Scientist: Which surface does this nanobody cover on its target, a Spo0A C-terminal domain-containing protein from an unclassified Anaerotruncus?

Target: MTTVESQIYEFLRKGGKEFKALSCAIMVMERLLFEEKKSIYDIQVTKDIYPEVVKLMGGGPASVTRNIARAARKCWKSQEAQIREKVIGEPCEDMHAPRDLILYLAVYAHFGIPYYEAIRKFPGDFG

Starting nanobody: QVQLQESGGGLVQAGGSLRLSCAASGRTNIIYAMGWFRQAPGKEREFVAAIKILVSKTYDADSVKGRFAISRDNAKNTVYLQMNSLKPEDTAVYYCAAQGPIGYPGKLSSYDYWGQGTQVTVSS

Predicted complex (target, then binder):
């Protein structure tokens, strides 16, 4: 287990309630992709993820959606987490939606390597 | 709420083996990883081994690599610790632990749920 991986998880765990929502979303995404074997192209966060986060944490759909969006933006911008370098593994465009970060972190959590490295190395694990 | 129940501890001669079990119950759908920690008298609780519940990824402390193996039974929300080539310094209370949402499997502060512990005593 690397120091980089520890720093990313510590950042997520210390961020408060909005980061708990993001962490639950990441866990649900990992389950959908790698336990249920769903294609990344078939997963919609509002239909497949956020309702499960509501079940795990309580609250309402609007609150979960807003908290995840805020946490994802903070995570994307964080110099300490260095998401672009450590989690994604290639230069990338601005994040348009929380879905992308949830996907990147779920794949990173599953394989322990950057997203683009994982899809090249294990293409059979993605739909 | 998650409850954890350990079993399988006991007294064994050095060089022997034991298998610990930990069954999770309650809201087990939130469990990301389960693992084992141990605490010898007068020492701090230390990491032994962990496994992610949804995938076959394991983590071992250096002091037990090659001797202990963690595994899981996905159907029963149970993890096992196979302990081989036991040494007197492995004598400790062994605690099962589980993480809720994502975390670092080797870090004690990442674990939200704890069992009551089971004693393992290795005689010389």
């Amino acid at each position: 287990m690397t120091t980089v991986e520890s720093q990313i998880y510590e950042f997520l765990r210390k961020g408060g309630k909005e980061f708990k929502a993001l962490s639950c979303a990441i866990m649900v995404m990992e389950r959908l992709l790698f336990e249920e074997k769903k294609s990344i192209y078939d997963i919609q966060v509002t239909k497949d993820i956020y309702p499960e986060v509501v079940k795990l944490m309580g609250g309402g759909p609007a609150s979960v959606t807003r908290n995840i969006a805020r946490a994802a933006r903070k995570c994307w911008k964080s110099q300490e987490a260095q998401i672009r370098e450590k989690v994604i593994g290639e230069p990338c465009e601005d994040m348009h939606a929380p879905r992308d970060l949830i996907l990147y972190l779920a794949v990173y959590a599953h394989f322990g390597i950057p997203y683009y490295e994982a899809i090249r190395k294990f293409p059979g694990d993605f739909g | 709420q998650v409850q954890l129940q350990e079993s399988g501890g006991g007294l064994v001669q050095a060089g022997g083996s034991l298998r610990l079990s930990c069954a999770a119950s309650g809201r087990t759908n939130i469990i990301y990883a389960m693992g084992w920690f141990r605490q010898a008298p007068g020492k701090e609780r230390e990491f032994v081994a962990a496994i992610k519940i949804l995938v076959s990824k394991t983590y071992d402390a250096d002091s037990v690599k090659g001797r202990f193996a963690i595994s899981r039974d996905n159907a029963k929300n149970t993890v096992y610790l196979q302990m081989n080539s036991l040494k007197p310094e492995d004598t400790a209370v062994y605690y099962c632990a589980a993480q809720g949402p994502i975390g670092y499997p080797g870090k004690l502060s990442s674990y939200d749920y704890w069992g009551q512990g089971t004693q393992v005593t290795v005689s010389s």

Colleague: A mostly helical face, with hydrophobic side chains flanked by charged ones. Every structure and outcome here is computed, with no experimental confirmation. Numbering is sequential along each chain, and mutations are always in the nanobody.

Scientist: Take p.Ile30Leu + p.Gly103Ser. Ile30 in CDR1 grazes target Met27 and Leu56, and Gly103 in CDR3 grazes target Tyr9 and Arg13. I claim this variant binds better than the start. Agree?

Colleague: I disagree; predicted binding is far worse, with no reliable placement. The loop may need glycine's flexibility, but either mutation could be responsible.

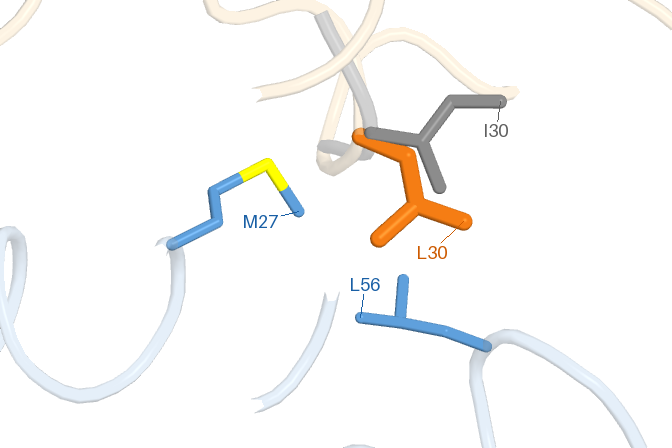
p.Ile30Leu overlaid on the starting pose near Met27 and Leu56, with the old side chain gray, the new orange and target residues blue. Here and below, any dashes link polar atoms that lie close in one sampled model; the discussion ignores those that don't recur across predictions.

Scientist: In CDR2, Lys52 hydrogen-bonds to the backbone of target Ala109. True or false: p.Lys52Thr + p.Gly103Leu changes binding very little.

Colleague: False; predicted binding deteriorates sharply, and the pose is uncertain. Threonine may be too short for that bond, though Gly103 is also replaced.

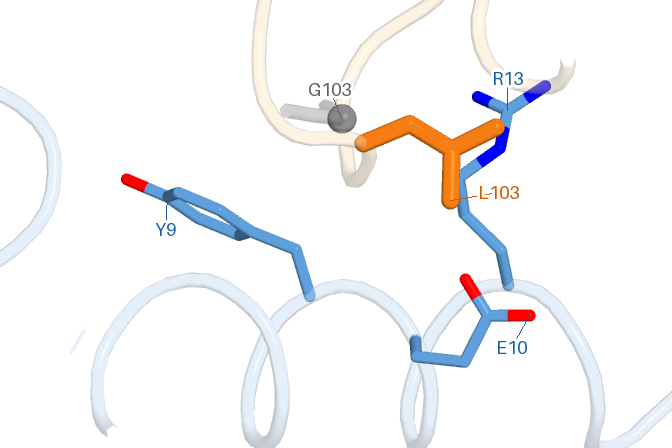
p.Gly103Leu overlaid on the starting pose near target Tyr9, Glu10 and Arg13.

Scientist: Ser109 in CDR3 just brushes target Arg13. What does p.Ser109Glu do to the complex?

Colleague: It weakens it in the prediction, leaving no dependable pose. So faint an original contact doesn't explain why.

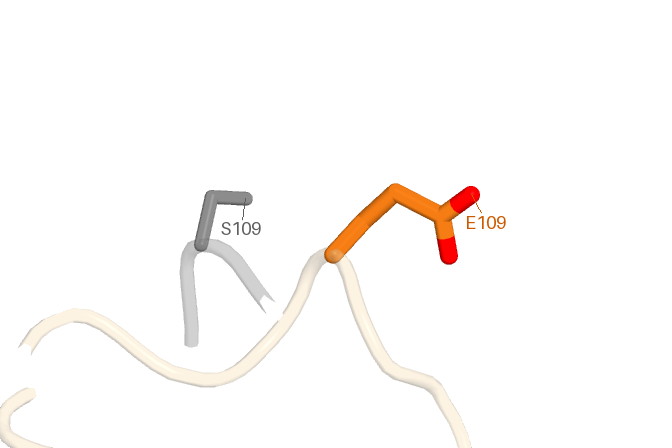
p.Ser109Glu, with no target residue close enough to draw.

Scientist: Is p.Tyr32Lys + p.Ile102Tyr beneficial? Tyr32 in CDR1 rests on target Met27 and hydrogen-bonds to Glu30. Ile102 in CDR3 nestles among target Tyr9, Leu12, Ser23 and Ile26, its backbone bonding to Arg13.

Colleague: No, it is predicted to be detrimental. The pose shifts: Lys32 keeps Met27 but lacks the Glu30 bond, and Tyr102 meets target Ile26 and Ala109. The ring may be too large for that pocket.

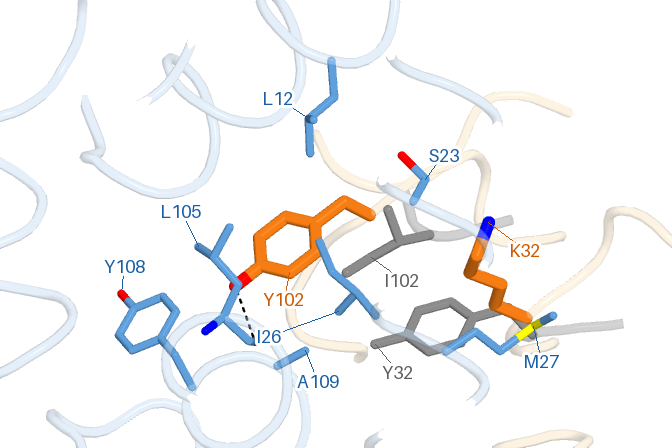
p.Tyr32Lys + p.Ile102Tyr with target Leu12, Ser23, Ile26, Met27 and Ala109.

Scientist: In CDR3, Gly100 has no steady contact, and Asp112 forms a salt bridge with target Arg13. Would p.Gly100Asp + p.Asp112Arg bind less well?

Colleague: Yes, far less well by prediction, with no trustworthy pose. Arg112 could repel Arg13, although Asp100 may contribute.

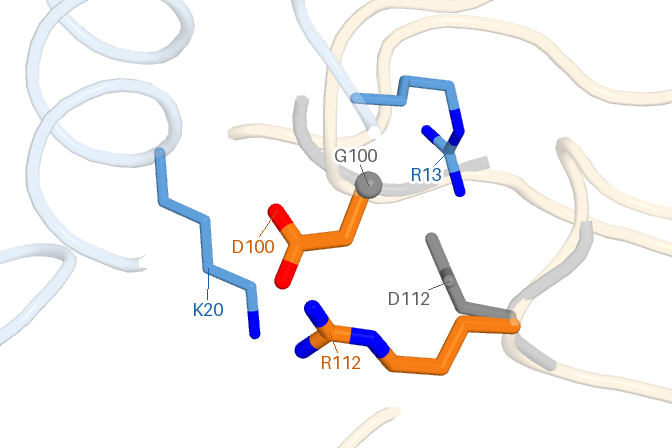
p.Gly100Asp + p.Asp112Arg overlaid on the starting pose near target Arg13 and Lys20.

Scientist: I claim p.Ile102Val, which shortens the side chain in that pocket, binds better. Agree?

Colleague: I disagree; it is predicted to bind worse, and its placement is doubtful. Valine may fill the pocket poorly in this version of the loop.

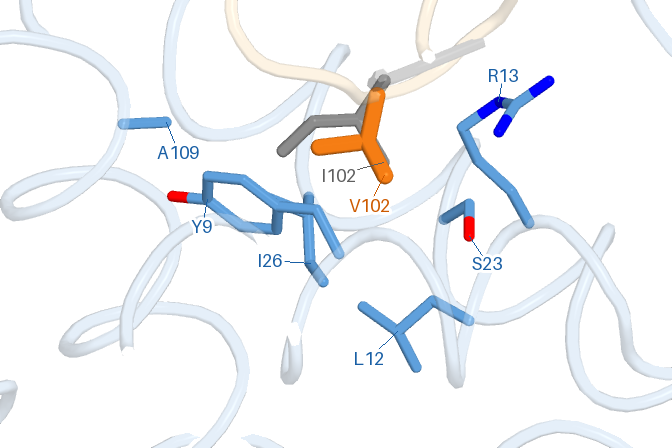
p.Ile102Val with target Tyr9, Leu12, Ser23 and Ile26.

Scientist: Neighbouring Pro101 lies against target Ser23 and Cys24. True or false: p.Pro101Ala + p.Ile102Val changes little.

Colleague: False; predicted binding improves greatly, making this the current lead. Ala101 touches target Arg13, while Val102 contacts Tyr9, Ser23 and Ile26 and makes a backbone hydrogen bond to Ser23. Since valine alone hurts, removing the rigid proline probably lets the loop reseat. Alanine alone is untested.

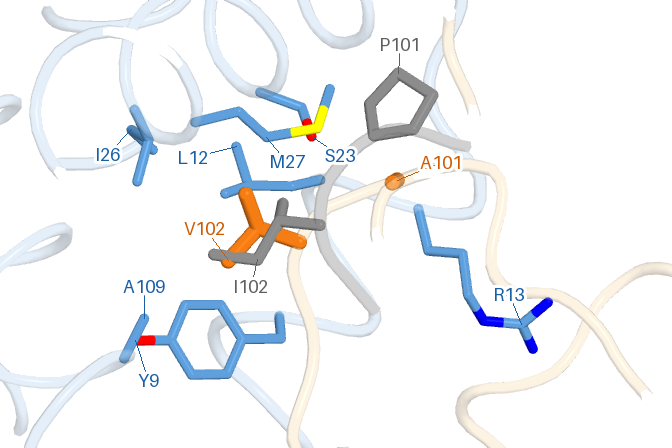
p.Pro101Ala + p.Ile102Val with target Tyr9, Arg13, Ser23 and Ile26.

Scientist: Tyr104 in CDR3 now leans on target Met1. What does p.Tyr104Ala do to the complex?

Colleague: It strengthens it in the model and is carried forward. Ala104 touches target Tyr9, and Val102 gains target Met27. Shedding the ring may let the loop settle closer.

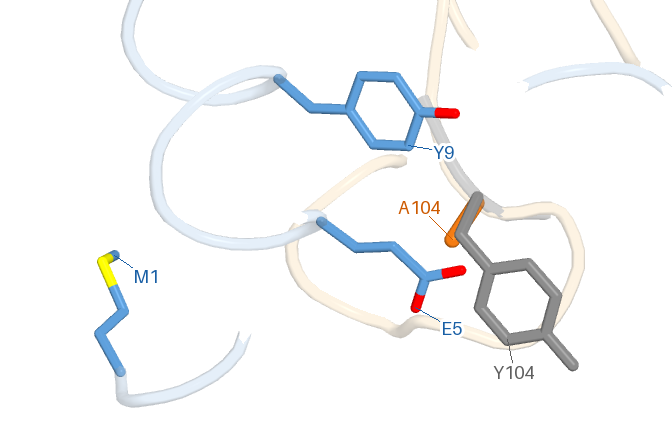
p.Tyr104Ala with target Met1, Glu5 and Tyr9.

Scientist: Asn29 in CDR1 hydrogen-bonds to the backbone of target Leu56, and Ser110 in CDR3 skims target Arg13. Is p.Asn29Ser + p.Ser110Asp beneficial?

Colleague: Yes, by prediction, and it becomes the current lead. Ser29 keeps the bond and also nestles against Leu56, while Asp110 makes a backbone hydrogen bond to Arg13. Ala101 gains target Leu12, though Ala104 loses Tyr9. A snugger serine or an acid near arginine could help; their contributions aren't separated.

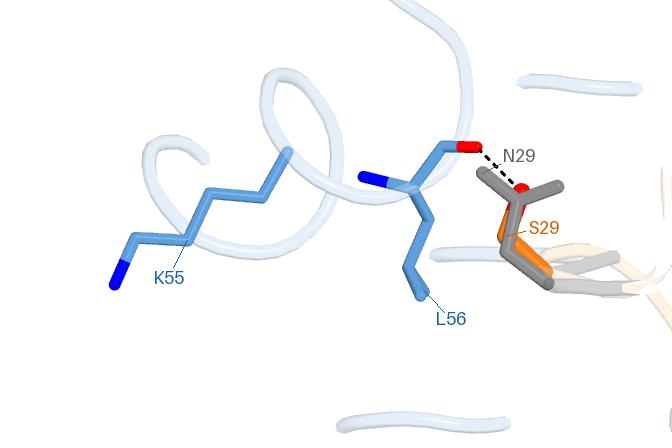
p.Asn29Ser with target Lys55 and Leu56.

Scientist: Gly100 now grazes target Arg13, and Asp112 both touches and pairs with it. Would p.Gly100Trp + p.Asp112Glu bind less well than the current lead?

Colleague: Yes, predicted binding falls steeply. Trp100 lies against target Arg13 and Lys20, but Glu112 has no steady contact. Keeping the charge doesn't preserve the salt bridge, perhaps because glutamate is longer or tryptophan intrudes.

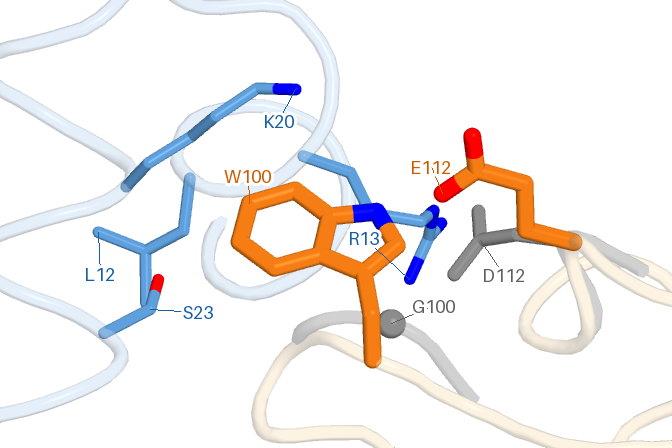
p.Gly100Trp + p.Asp112Glu with target Leu12, Arg13, Lys20 and Ser23.

Scientist: Val55 in CDR2 sits against target Glu30 and Arg31. I claim p.Val55Asp + p.Asp112Tyr binds better. Agree?

Colleague: I disagree; it is predicted to be far worse, without a credible pose. Tyrosine cannot form the Arg13 salt bridge, and Asp55 might repel Glu30.

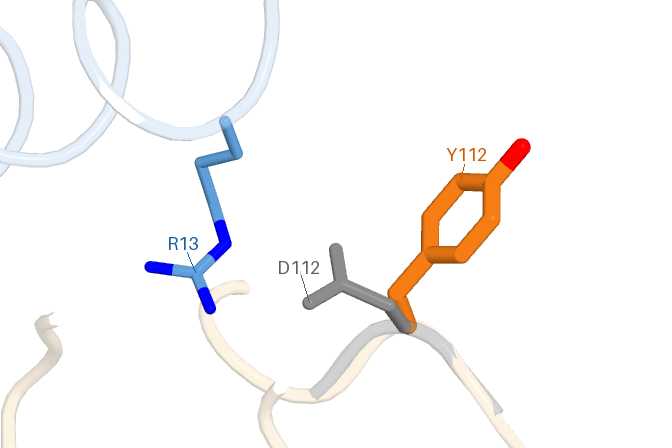
p.Asp112Tyr overlaid on the current lead's pose near target Arg13.

Scientist: True or false: p.Gly100Glu + p.Asp110Trp, at two positions touching target Arg13, changes little.

Colleague: False; modelled binding deteriorates badly. Glu100 only brushes target Lys20, while Trp110 spreads over Glu5, Tyr9, Glu10 and Arg13. Position 110 loses its backbone bond, and Ala101 loses target Leu12, so the added bulk may unseat the loop.

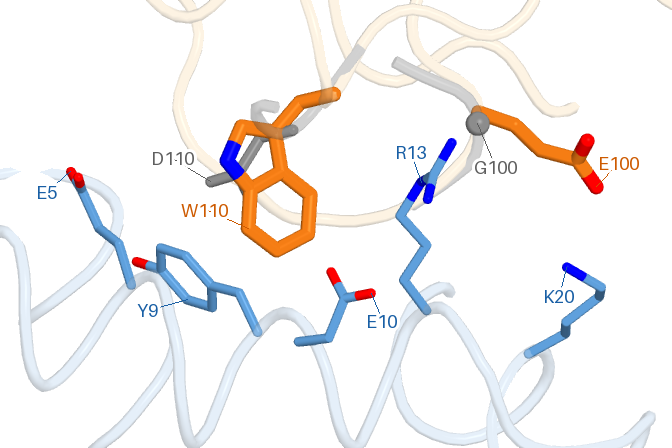
p.Gly100Glu + p.Asp110Trp with target Glu5, Tyr9, Glu10, Arg13 and Lys20.

Scientist: Ser56 in CDR2 hydrogen-bonds to target Glu35 through backbone and side chain, and Lys107 in CDR3 bonds to target Ser6. What does p.Ser56Thr + p.Lys107Glu do?

Colleague: Nothing notable in the prediction, so the current lead stays. Thr56 retains the hydroxyl and the Glu35 bonds. Glu107 merely touches Ser6, but Asp110 picks up a hydrogen bond there, possibly compensating.

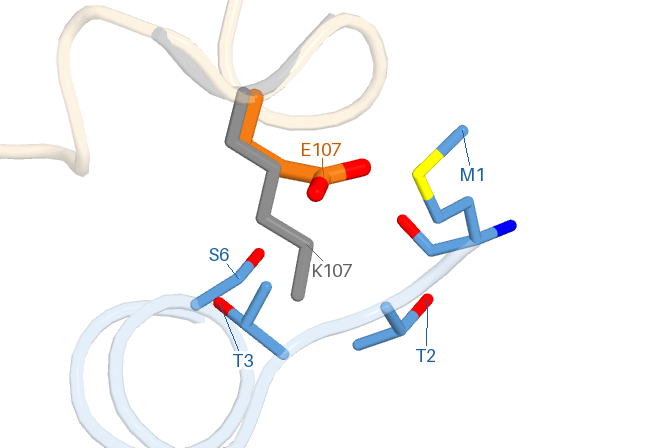
p.Lys107Glu with target Met1, Thr2, Thr3 and Ser6.

Scientist: Ser29 holds target Leu56, and Gly103 still skims target Tyr9 and Arg13. Is p.Ser29His + p.Gly103Met beneficial?

Colleague: No, it is predicted to be highly detrimental, and the pose is unresolved. Either larger side chain could crowd the interface.

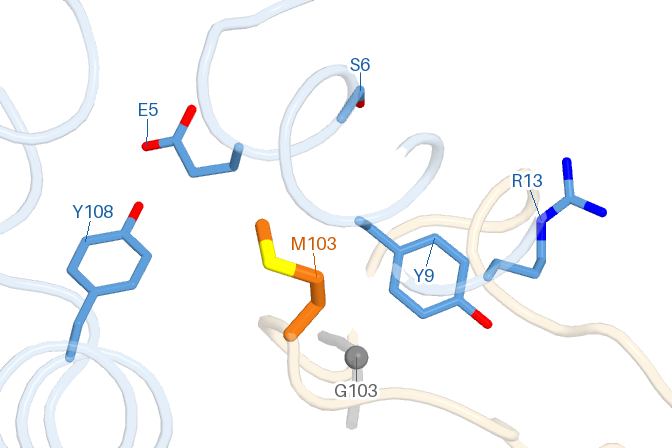
p.Gly103Met with target Glu5, Ser6, Tyr9 and Arg13.

Scientist: Ile30 lightly touches target Cys24, Met27, Leu56 and Met57. Would p.Ile30Leu alone bind less well?

Colleague: No, about as well in the model, and it isn't kept. Leu30 fits against Cys24, Leu56 and Met57, apparently an even hydrophobic trade. That casts suspicion on p.Gly103Ser in the earlier pair, although the background differs.

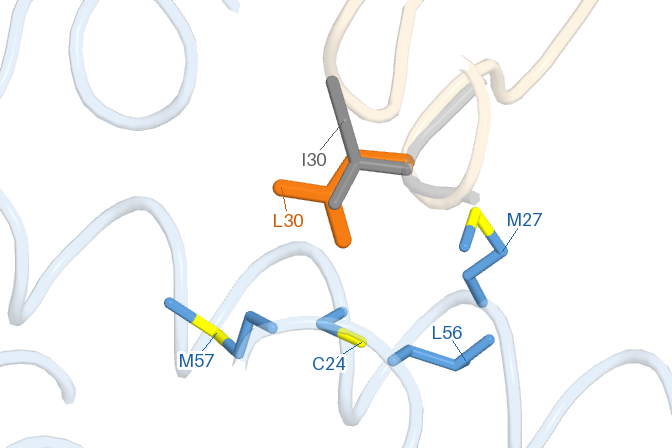
p.Ile30Leu with target Cys24, Met27, Leu56 and Met57.

Scientist: I claim p.Ser29Asn + p.Gly103Val, revisiting the positions beside target Leu56 and Tyr9, binds better. Agree?

Colleague: I disagree; predicted binding is far worse, with no reliable pose. Asn29 is tolerated in earlier leads, so losing glycine is the likelier cause, perhaps because the loop needs its small size or unusual backbone angles.

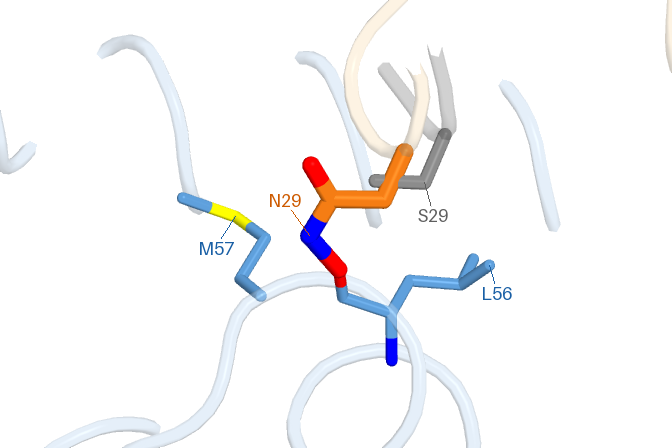
p.Ser29Asn with target Leu56 and Met57.

Scientist: Which design is best overall?

Colleague: The one carrying p.Asn29Ser + p.Pro101Ala + p.Ile102Val + p.Tyr104Ala + p.Ser110Asp. It is predicted to bind far better than the start, with a confidently modelled interface.

Final nanobody: QVQLQESGGGLVQAGGSLRLSCAASGRTSIIYAMGWFRQAPGKEREFVAAIKILVSKTYDADSVKGRFAISRDNAKNTVYLQMNSLKPEDTAVYYCAAQGAVGAPGKLSDYDYWGQGTQVTVSS

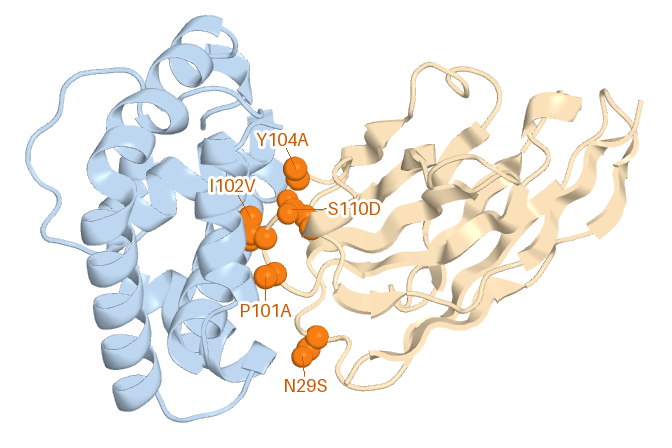
The final complex, with the target pale blue, the nanobody pale orange and the changed side chains as orange spheres.

Scientist: So what does this target want from a binder?

Colleague: The predictions favor a compact CDR3. Val102, paired with Ala101, occupies the pocket of target Tyr9, Leu12, Ser23, Ile26 and Met27, and position 104 prefers alanine to tyrosine. Target Arg13 takes backbone hydrogen bonds from nanobody residues 101, 102 and 110, plus a salt bridge from Asp112.

Elsewhere, the best design places a small polar Ser29 at target Leu56, aromatic Tyr32 and basic Lys52 at target Glu30, hydrophobic Leu54 and Val55 against target Arg31, and a hydroxyl at position 56 beside target Glu35.

The predictions argue against glutamate at nanobody position 109, bulky rings at 102 or 110, and replacing Gly100, Gly103 or Asp112, though all but the first rest on paired mutations.